# Mutating a nanobody against a mammalian galectin

Target, a mammalian galectin: MASENLTVPHKATCPEGLRPGSVVRLRGVVPQEAARFHVNFLCGEEAGADTALHFNPRMDTGEVVFNSFEGGSWKKEERGRGLPFRRGEPFDLLLIAADDGYKVVIGDAEYHRFAHRVPPQRVRGLEVGGDVLLQAVRIF

Starting nanobody, numbered sequentially along the chain: QVQLQESGGGLVQAGGSLRLSCVASGRSISDYAMVWFRQAPGKERKFVAAILNDVTIYAESVKGRFTISRDNAKNTVHLQMNSLKPEDTAVYYCHSINFDTEEKYWGKGTQVTVSS

Computed backbone of the complex, before any changes:
């Protein structure tokens, strides 16, 4: 038996930042007992570095929370409509940088748009953590 | 292997329109993200528009004027360019990305020149 799941928490670097047209793709499975997981677009490696996008599906509360961490504090939470993740099921997630924000695509449907609060060019890496079986993470 | 061939460039007066085509050969583009880039003389290559499945993305400088579309049956992606401006003058490149295999391909480009 061979499995190629990625270790979670997972970190990847993005040394040139994100630009309009950049795509971050995640494929994985939500575990049967999952509470929540997150994807952070980080502007640095230091503790307290700004987070341009915090994307947080919450199976335990039935919502997806979006936020940014700027200058040492979390900002205004946004919530998408519904929860397009199911415990025990695979997902294919695209986080697409457009000029005005991130377009979030799950499967073949646009789920949400998160306006840029921090310039995407400042992003230097990403981190995926929490209750997720992560199969692939790619930055295009 | 995928080969990309752009066409439809040329000389047009400001305010005019052009329709670029990019025909792919080798494999179906239905599983690829298709992207247009442009490069003005002496400048770096810049993103113009992309189509990923049915999601479209545009650079702010072209939003509302350019429309990207694709015809999977003809293995072709199009860029409809309206209300052209002299600053749209560039070589336009077609680019394809397969997210599963990470294969990336570039066309050779087509010149668009917008005169005032």
């Amino acid at each position: 038996m061979a499995s190629e799941n990625l270790t979670v928490p997972h970190k990847a670097t993005c040394p040139e930042g994100l630009r309009p047209g950049s795509v971050v793709r995640l494929r994985g499975v939500v575990p049967q007992e999952a509470a929540r997981f997150h994807v952070n677009f980080l502007c640095g490696e230091e503790a307290g570095a700004d987070t341009a996008l915090h994307f947080n599906p919450r199976m335990d509360t039935g919502e997806v929370v979006f936020n940014s961490f700027e200058g040492g504090s979390w900002k205004k939470e946004e919530r998408g409509r519904g929860l397009p993740f199911r415990r025990g099921e695979p997902f294919d997630l695209l986080l697409i940088a457009a000029d005005d924000g991130y377009k979030v695509v799950i499967g073949d449907a646009e789920y949400h748009r998160f306006a840029h609060r921090v310039p995407p060019q400042r992003v230097r890496g990403l981190e995926v953590g929490g209750d997720v079986l992560l199969q692939a993470v790619r930055i295009f | 292997q995928v080969q990309l061939q752009e066409s439809g460039g040329g000389l047009v007066q400001a305010g005019g329109s052009l329709r670029l085509s990019c025909v792919a050969s080798g494999r179906s583009i239905s599983d690829y993200a298709m992207v247009w880039f442009r490069q003005a003389p002496g400048k770096e290559r810049k993103f113009v528009a992309a189509i990923l499945n049915d999601v479209t993305i545009y650079a702010e400088s072209v939003k509302g004027r350019f429309t990207i579309s694709r015809d999977n049956a003809k293995n072709t992606v199009h860029l409809q360019m309206n209300s052209l401006k002299p600053e749209d003058t560039a070589v336009y490149y077609c680019h394809s990305i397969n997210f599963d295999t990470e294969e990336k391909y570039w066309g050779k480009g087509t010149q668009v020149t917008v005169s005032s």

All structures and effects on binding described here were computed, not measured.

## Contacts across the three CDRs

The first mutant combined Ala33 to Lys, Ile57 to Val and Phe99 to Leu: predicted affinity rose sharply, and it became the current lead. In CDR1, Lys33 hydrogen-bonded to the backbone of target Gly21, where alanine had made no steady contact. In CDR2, residue 57 moved from target Ile96 to Gly21 and Ala98. In CDR3, Leu99 gave up target Val23, stayed against Arg25 and Phe140, and added a backbone hydrogen bond to Arg25. The pose also shifted, and no single mutation could be credited.

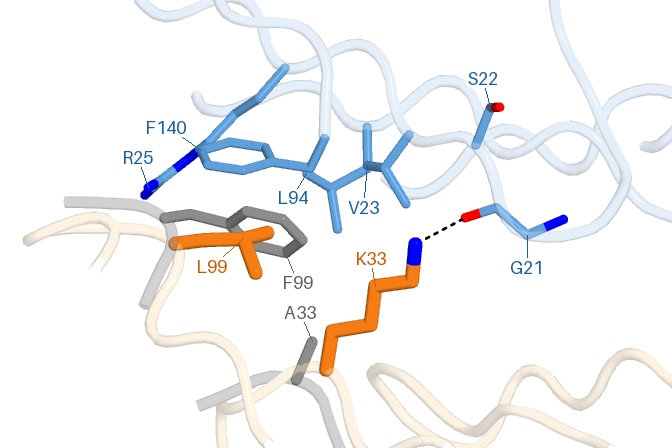
Phe99 to Leu and Ala33 to Lys near target Gly21, Val23, Arg25 and Phe140, with old side chains gray, new ones orange and target residues blue. These views use one predicted model apiece and draw its polar contacts as dashes; the text counts only contacts that most of the models share.

The Asn53 to Arg mutation in CDR2 was predicted to enhance affinity and was carried forward. Asparagine had only grazed the target, whereas arginine lay against its Leu94 and formed a salt bridge with Asp108. The longer, positive side chain probably suited this acidic edge.

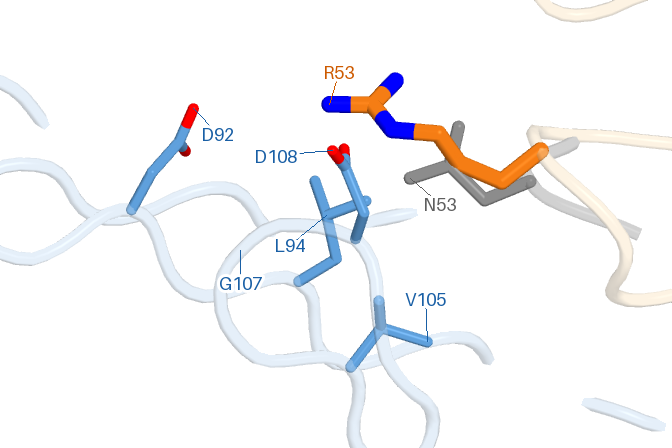
Asn53 to Arg beside target Asp92, Leu94 and Asp108.

With Lys33 to Thr, Asp100 to Glu and Glu102 to Trp, the binder was predicted to bind far less tightly, and the mutant was dropped. In the current lead, these positions had bonded to the target's Gly21 backbone, Arg25 and Arg138, respectively. The mutant could not be placed reliably on the target, so its contacts offered no explanation.

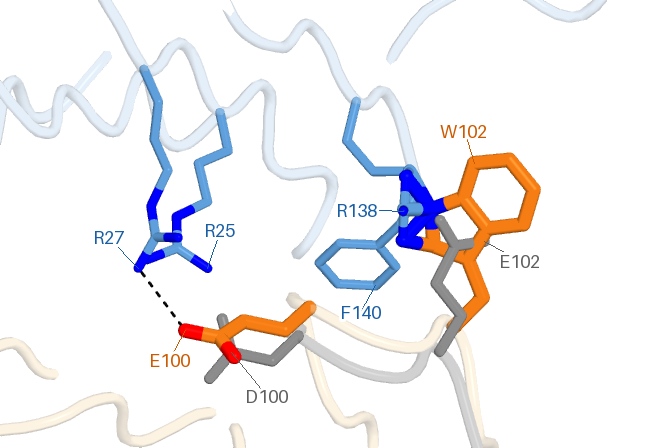
Glu102 to Trp and Asp100 to Glu, with target Arg25, Arg27, Arg138 and Phe140.

Introducing Val57 to Met, Leu99 to Ala and Glu102 to Val left predicted affinity about level, and the current lead stood. Met57 exchanged target Pro20 and Ala98 for Ile96, while Ala99 kept the backbone bond to Arg25. Val102 still touched target Arg138 but could not form a salt bridge. New contacts, including binder Asp31 with target Arg25, may have offset the losses.

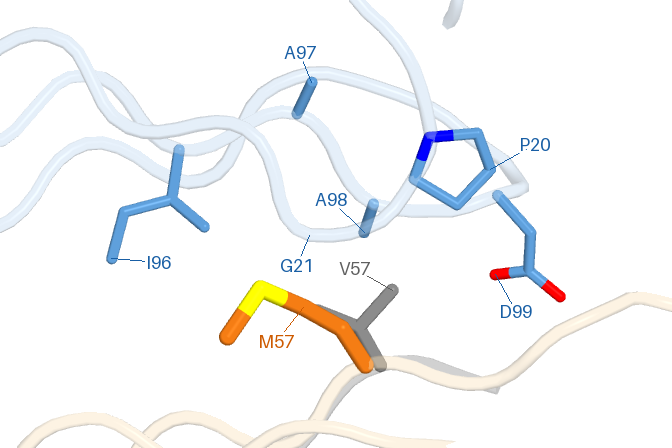
Val57 to Met among target Pro20, Gly21, Ile96 and Ala98.

## CDR2 on the target's sheet

As a result of Leu52 to Ile, the binder gained predicted affinity, and this mutant became the current lead. Residue 52 kept target Val23 and traded Leu94 for Ile96, while binder Arg53 added a salt bridge to target Asp92. Branching closer to the backbone may have fitted this hydrophobic patch better.

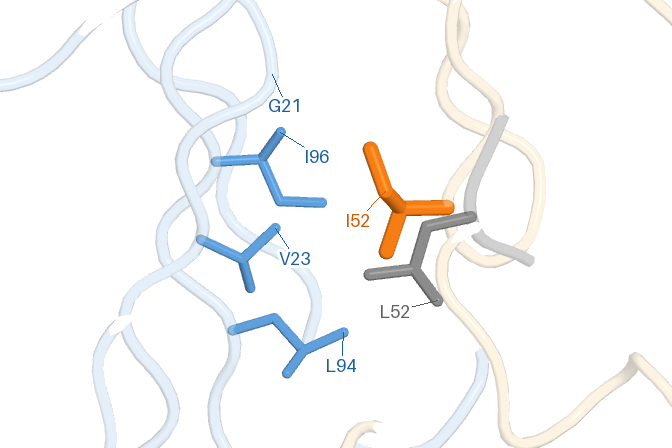
Leu52 to Ile, with target Val23, Leu94 and Ile96.

Next came the reversion of Arg53 to Asn: predicted affinity fell, and arginine stayed. Asparagine lost the salt bridges to target Asp92 and Asp108 and the packing against Leu94. Those contacts seemed to outweigh the cost of holding arginine near the target's positive Arg25.

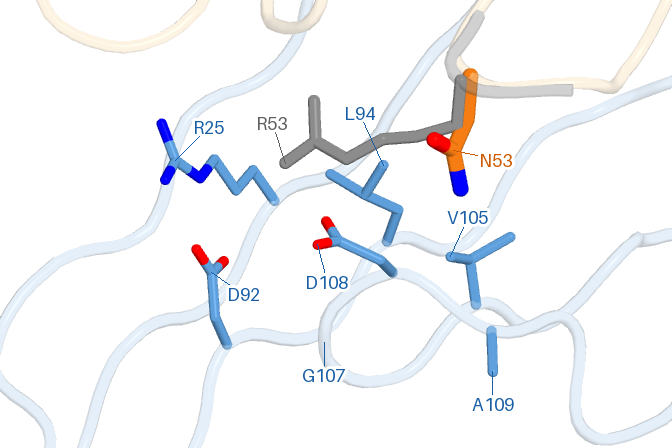
Arg53 to Asn near target Arg25, Asp92, Leu94 and Asp108.

## Charge in CDR3 and CDR1

The Asp100 to Glu mutation was roughly neutral for predicted affinity and was not kept. Aspartate had paired with target Arg27, and the longer glutamate reached both Arg25 and Arg27. The extra salt bridge brought no evident benefit, suggesting that either acid served here.

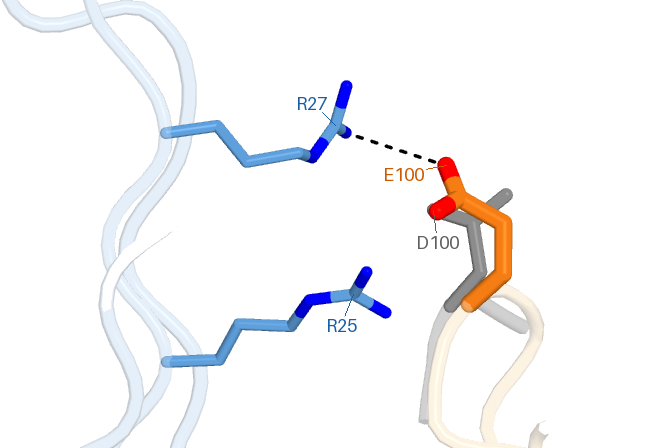
Asp100 to Glu facing target Arg25 and Arg27.

With Tyr32 to Asp, the binder was predicted to bind more tightly, and the mutant became the current lead. Neither residue made steady contact with the target, although binder Asp100 switched from target Arg27 to Arg25. The contacts did not explain the gain; an effect on loop shape or overall charge was possible.

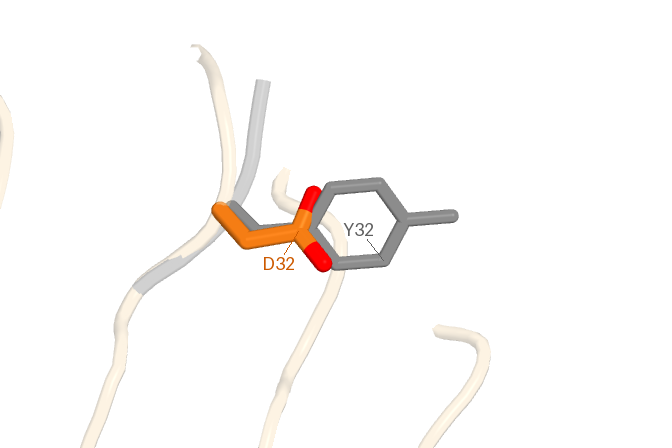
Tyr32 to Asp, with no target residue close enough to be drawn.

## Aromatic side chains in CDR2

Introducing Ile52 to Phe lowered predicted affinity, so isoleucine remained. The ring kept target Val23 and Ile96 and added Leu94, but framework Phe47 lost target Pro20. The extra bulk may have nudged the binder out of its preferred position despite the added contacts.

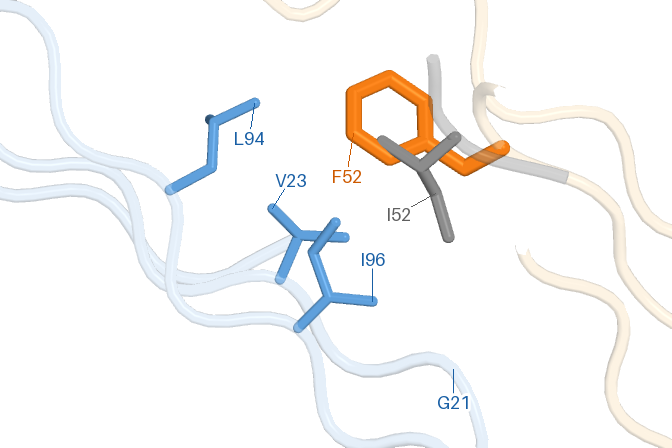
Ile52 to Phe against target Val23, Leu94 and Ile96.

As a result of Arg53 to Tyr, predicted affinity was lost, and the mutant was set aside. Tyrosine preserved the packing on target Leu94 and also touched Asp108. Arginine's salt bridges had not persisted in the current lead's model, so its advantage may have been a looser attraction to the nearby acids.

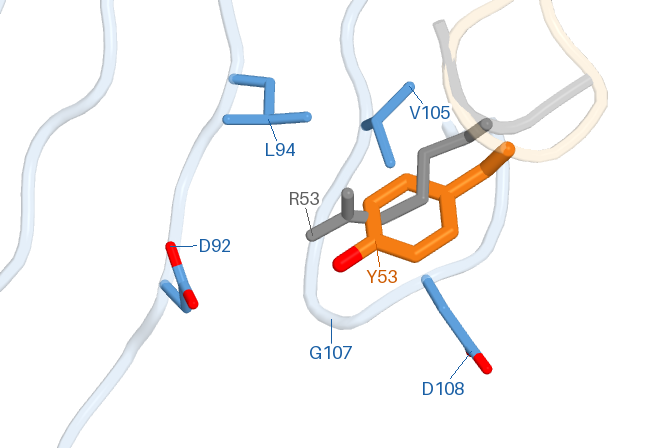
Arg53 to Tyr, with target Asp92, Leu94 and Asp108.

## CDR3 at the target's C-terminus

Mutant Glu102 to Asp followed: predicted affinity was essentially flat, and glutamate was retained. The shorter acid lost some packing against target Arg138 but kept both the salt bridge to it and the contact with Phe140. Side-chain length seemed to matter little here.

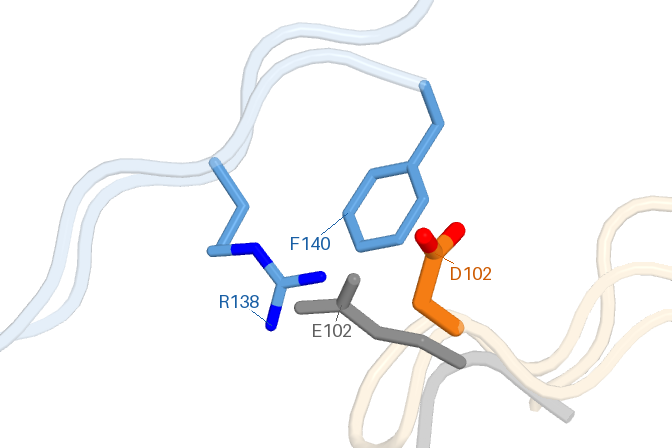
Glu102 to Asp beside target Arg138 and Phe140.

## CDR2 around target Ile96

The combination of Ile52 to Val, Arg53 to Val and Val55 to Ile greatly reduced predicted affinity and was discarded. Val52 kept target Val23 and Ile96, and Ile55 extended its contacts from Ile96 and Lys103 to Val105 and Glu110. Val53, however, only brushed target Leu94 and Asp108. Losing arginine fitted the earlier results, but the three effects could not be separated.

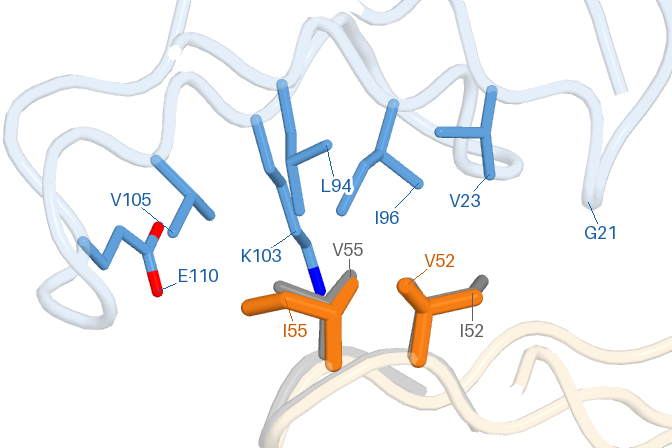
Val55 to Ile and Ile52 to Val, with target Val23, Ile96, Lys103, Val105 and Glu110.

With Val55 to Asp alone, the binder was expected to bind much less tightly, and valine stayed. Valine had rested on target Ile96 and Lys103. Aspartate kept only Ile96 and sat close to target Glu110, so charge repulsion and a carboxylate on a hydrophobic surface were both likely costs.

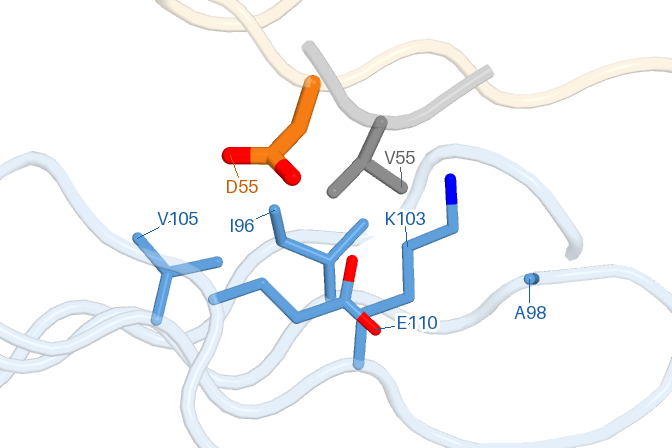
Val55 to Asp near target Ile96, Lys103 and Glu110.

Introducing Val57 to Lys lowered predicted affinity steeply, and this mutant was also dropped. Valine had nestled against target Pro20, Gly21 and Ala98, whereas lysine touched only Pro20. A long, charged side chain appeared ill suited to this small nonpolar site.

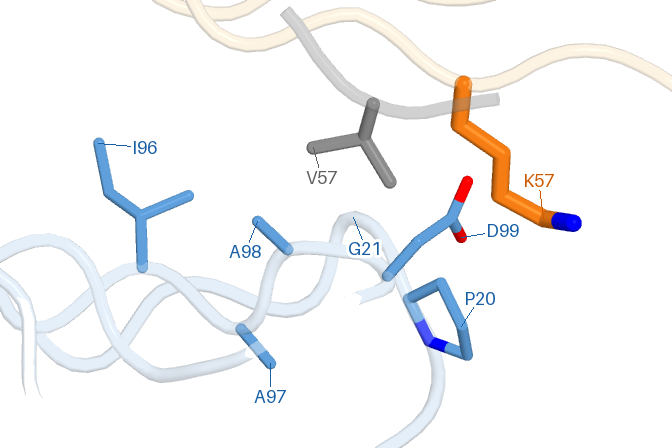
Val57 to Lys, with target Pro20, Gly21 and Ala98.

## Around target Gly21

As a result of Asp32 to Asn, Lys33 to Gln and Val57 to Ile together, predicted affinity declined, leaving the current lead in place. Residue 32 still made no steady contact, and Gln33 preserved the hydrogen bond to target Gly21. Ile57 kept target Ala98 but left Pro20 and Gly21 for Ile96. Either the altered CDR1 charges or the repacking could have been responsible.

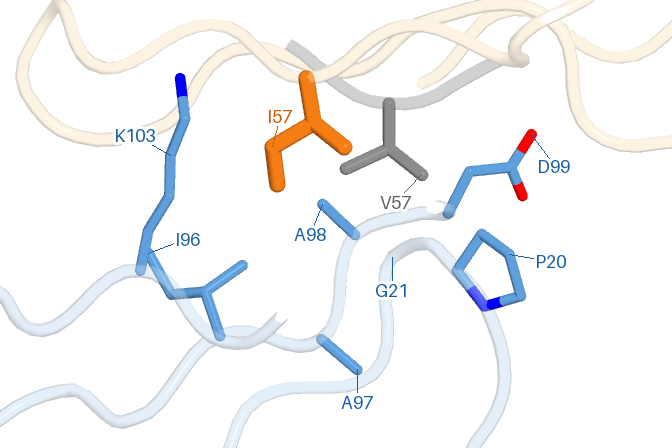
Val57 to Ile among target Pro20, Gly21, Ile96 and Ala98.

Mutant Lys33 to Asn came next: predicted affinity went down, and lysine was kept. Asparagine only skimmed target Gly21 and Val23, and binder Val57 also lost its contact with Gly21. The shorter side chain probably could not reach the backbone to make lysine's hydrogen bond.

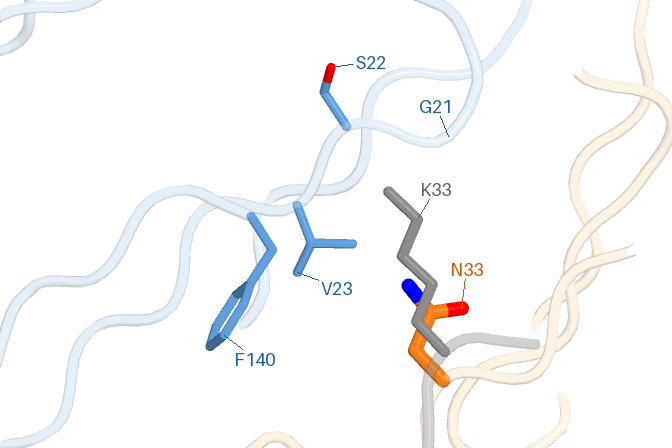
Lys33 to Asn near target Gly21 and Val23.

## CDR3 against target Phe140

The Ile97 to Val mutation was predicted to be about neutral and was not adopted. Both side chains rested against target Phe140, so isoleucine's extra carbon seemed dispensable.

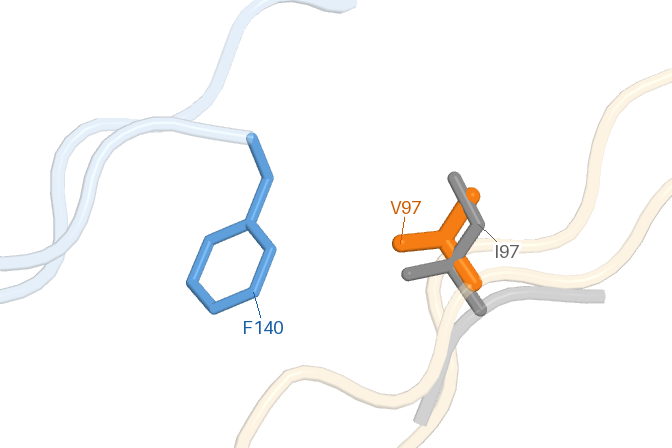
Ile97 to Val against target Phe140.

## What the predictions favored

The best design carried Tyr32 to Asp, Ala33 to Lys, Leu52 to Ile, Asn53 to Arg, Ile57 to Val and Phe99 to Leu. Its interface was modelled with confidence, and it was predicted to bind far better than the starting nanobody.

Final sequence: QVQLQESGGGLVQAGGSLRLSCVASGRSISDDKMVWFRQAPGKERKFVAAIIRDVTVYAESVKGRFTISRDNAKNTVHLQMNSLKPEDTAVYYCHSINLDTEEKYWGKGTQVTVSS

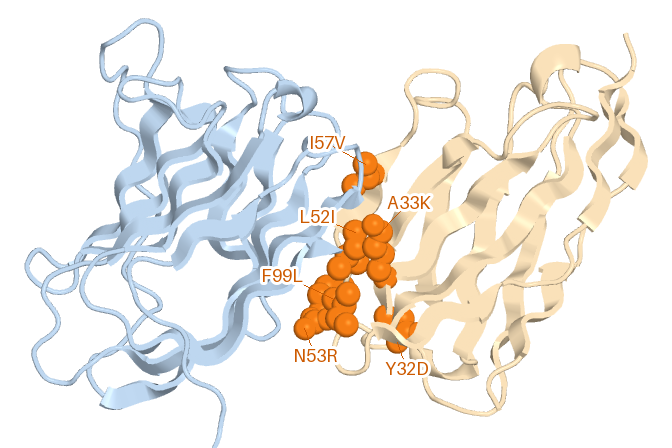
The final complex, with the target pale blue, the binder pale orange and side chains that differ from the start as orange spheres.

The predictions favored compact, branched hydrophobic residues in CDR2: Ile52 on target Val23 and Ile96, Val55 on Ile96 and Lys103, and Val57 on Pro20, Gly21 and Ala98. They also favored two long, positive binder side chains, Lys33 reaching the target's Gly21 backbone and Arg53 lying on Leu94 near Asp92 and Asp108. Binder Asp32 helped without a steady contact.

CDR3 appeared more tolerant. Binder Ile97 and Leu99 covered target Phe140, and either acid served at binder positions 100 and 102, facing target Arg25 or Arg27 and Arg138.

The predictions argued against aspartate at binder position 55, lysine at 57, phenylalanine at 52, a short side chain at 33 and an uncharged one at 53. Extra contacts alone did not reliably improve predicted binding.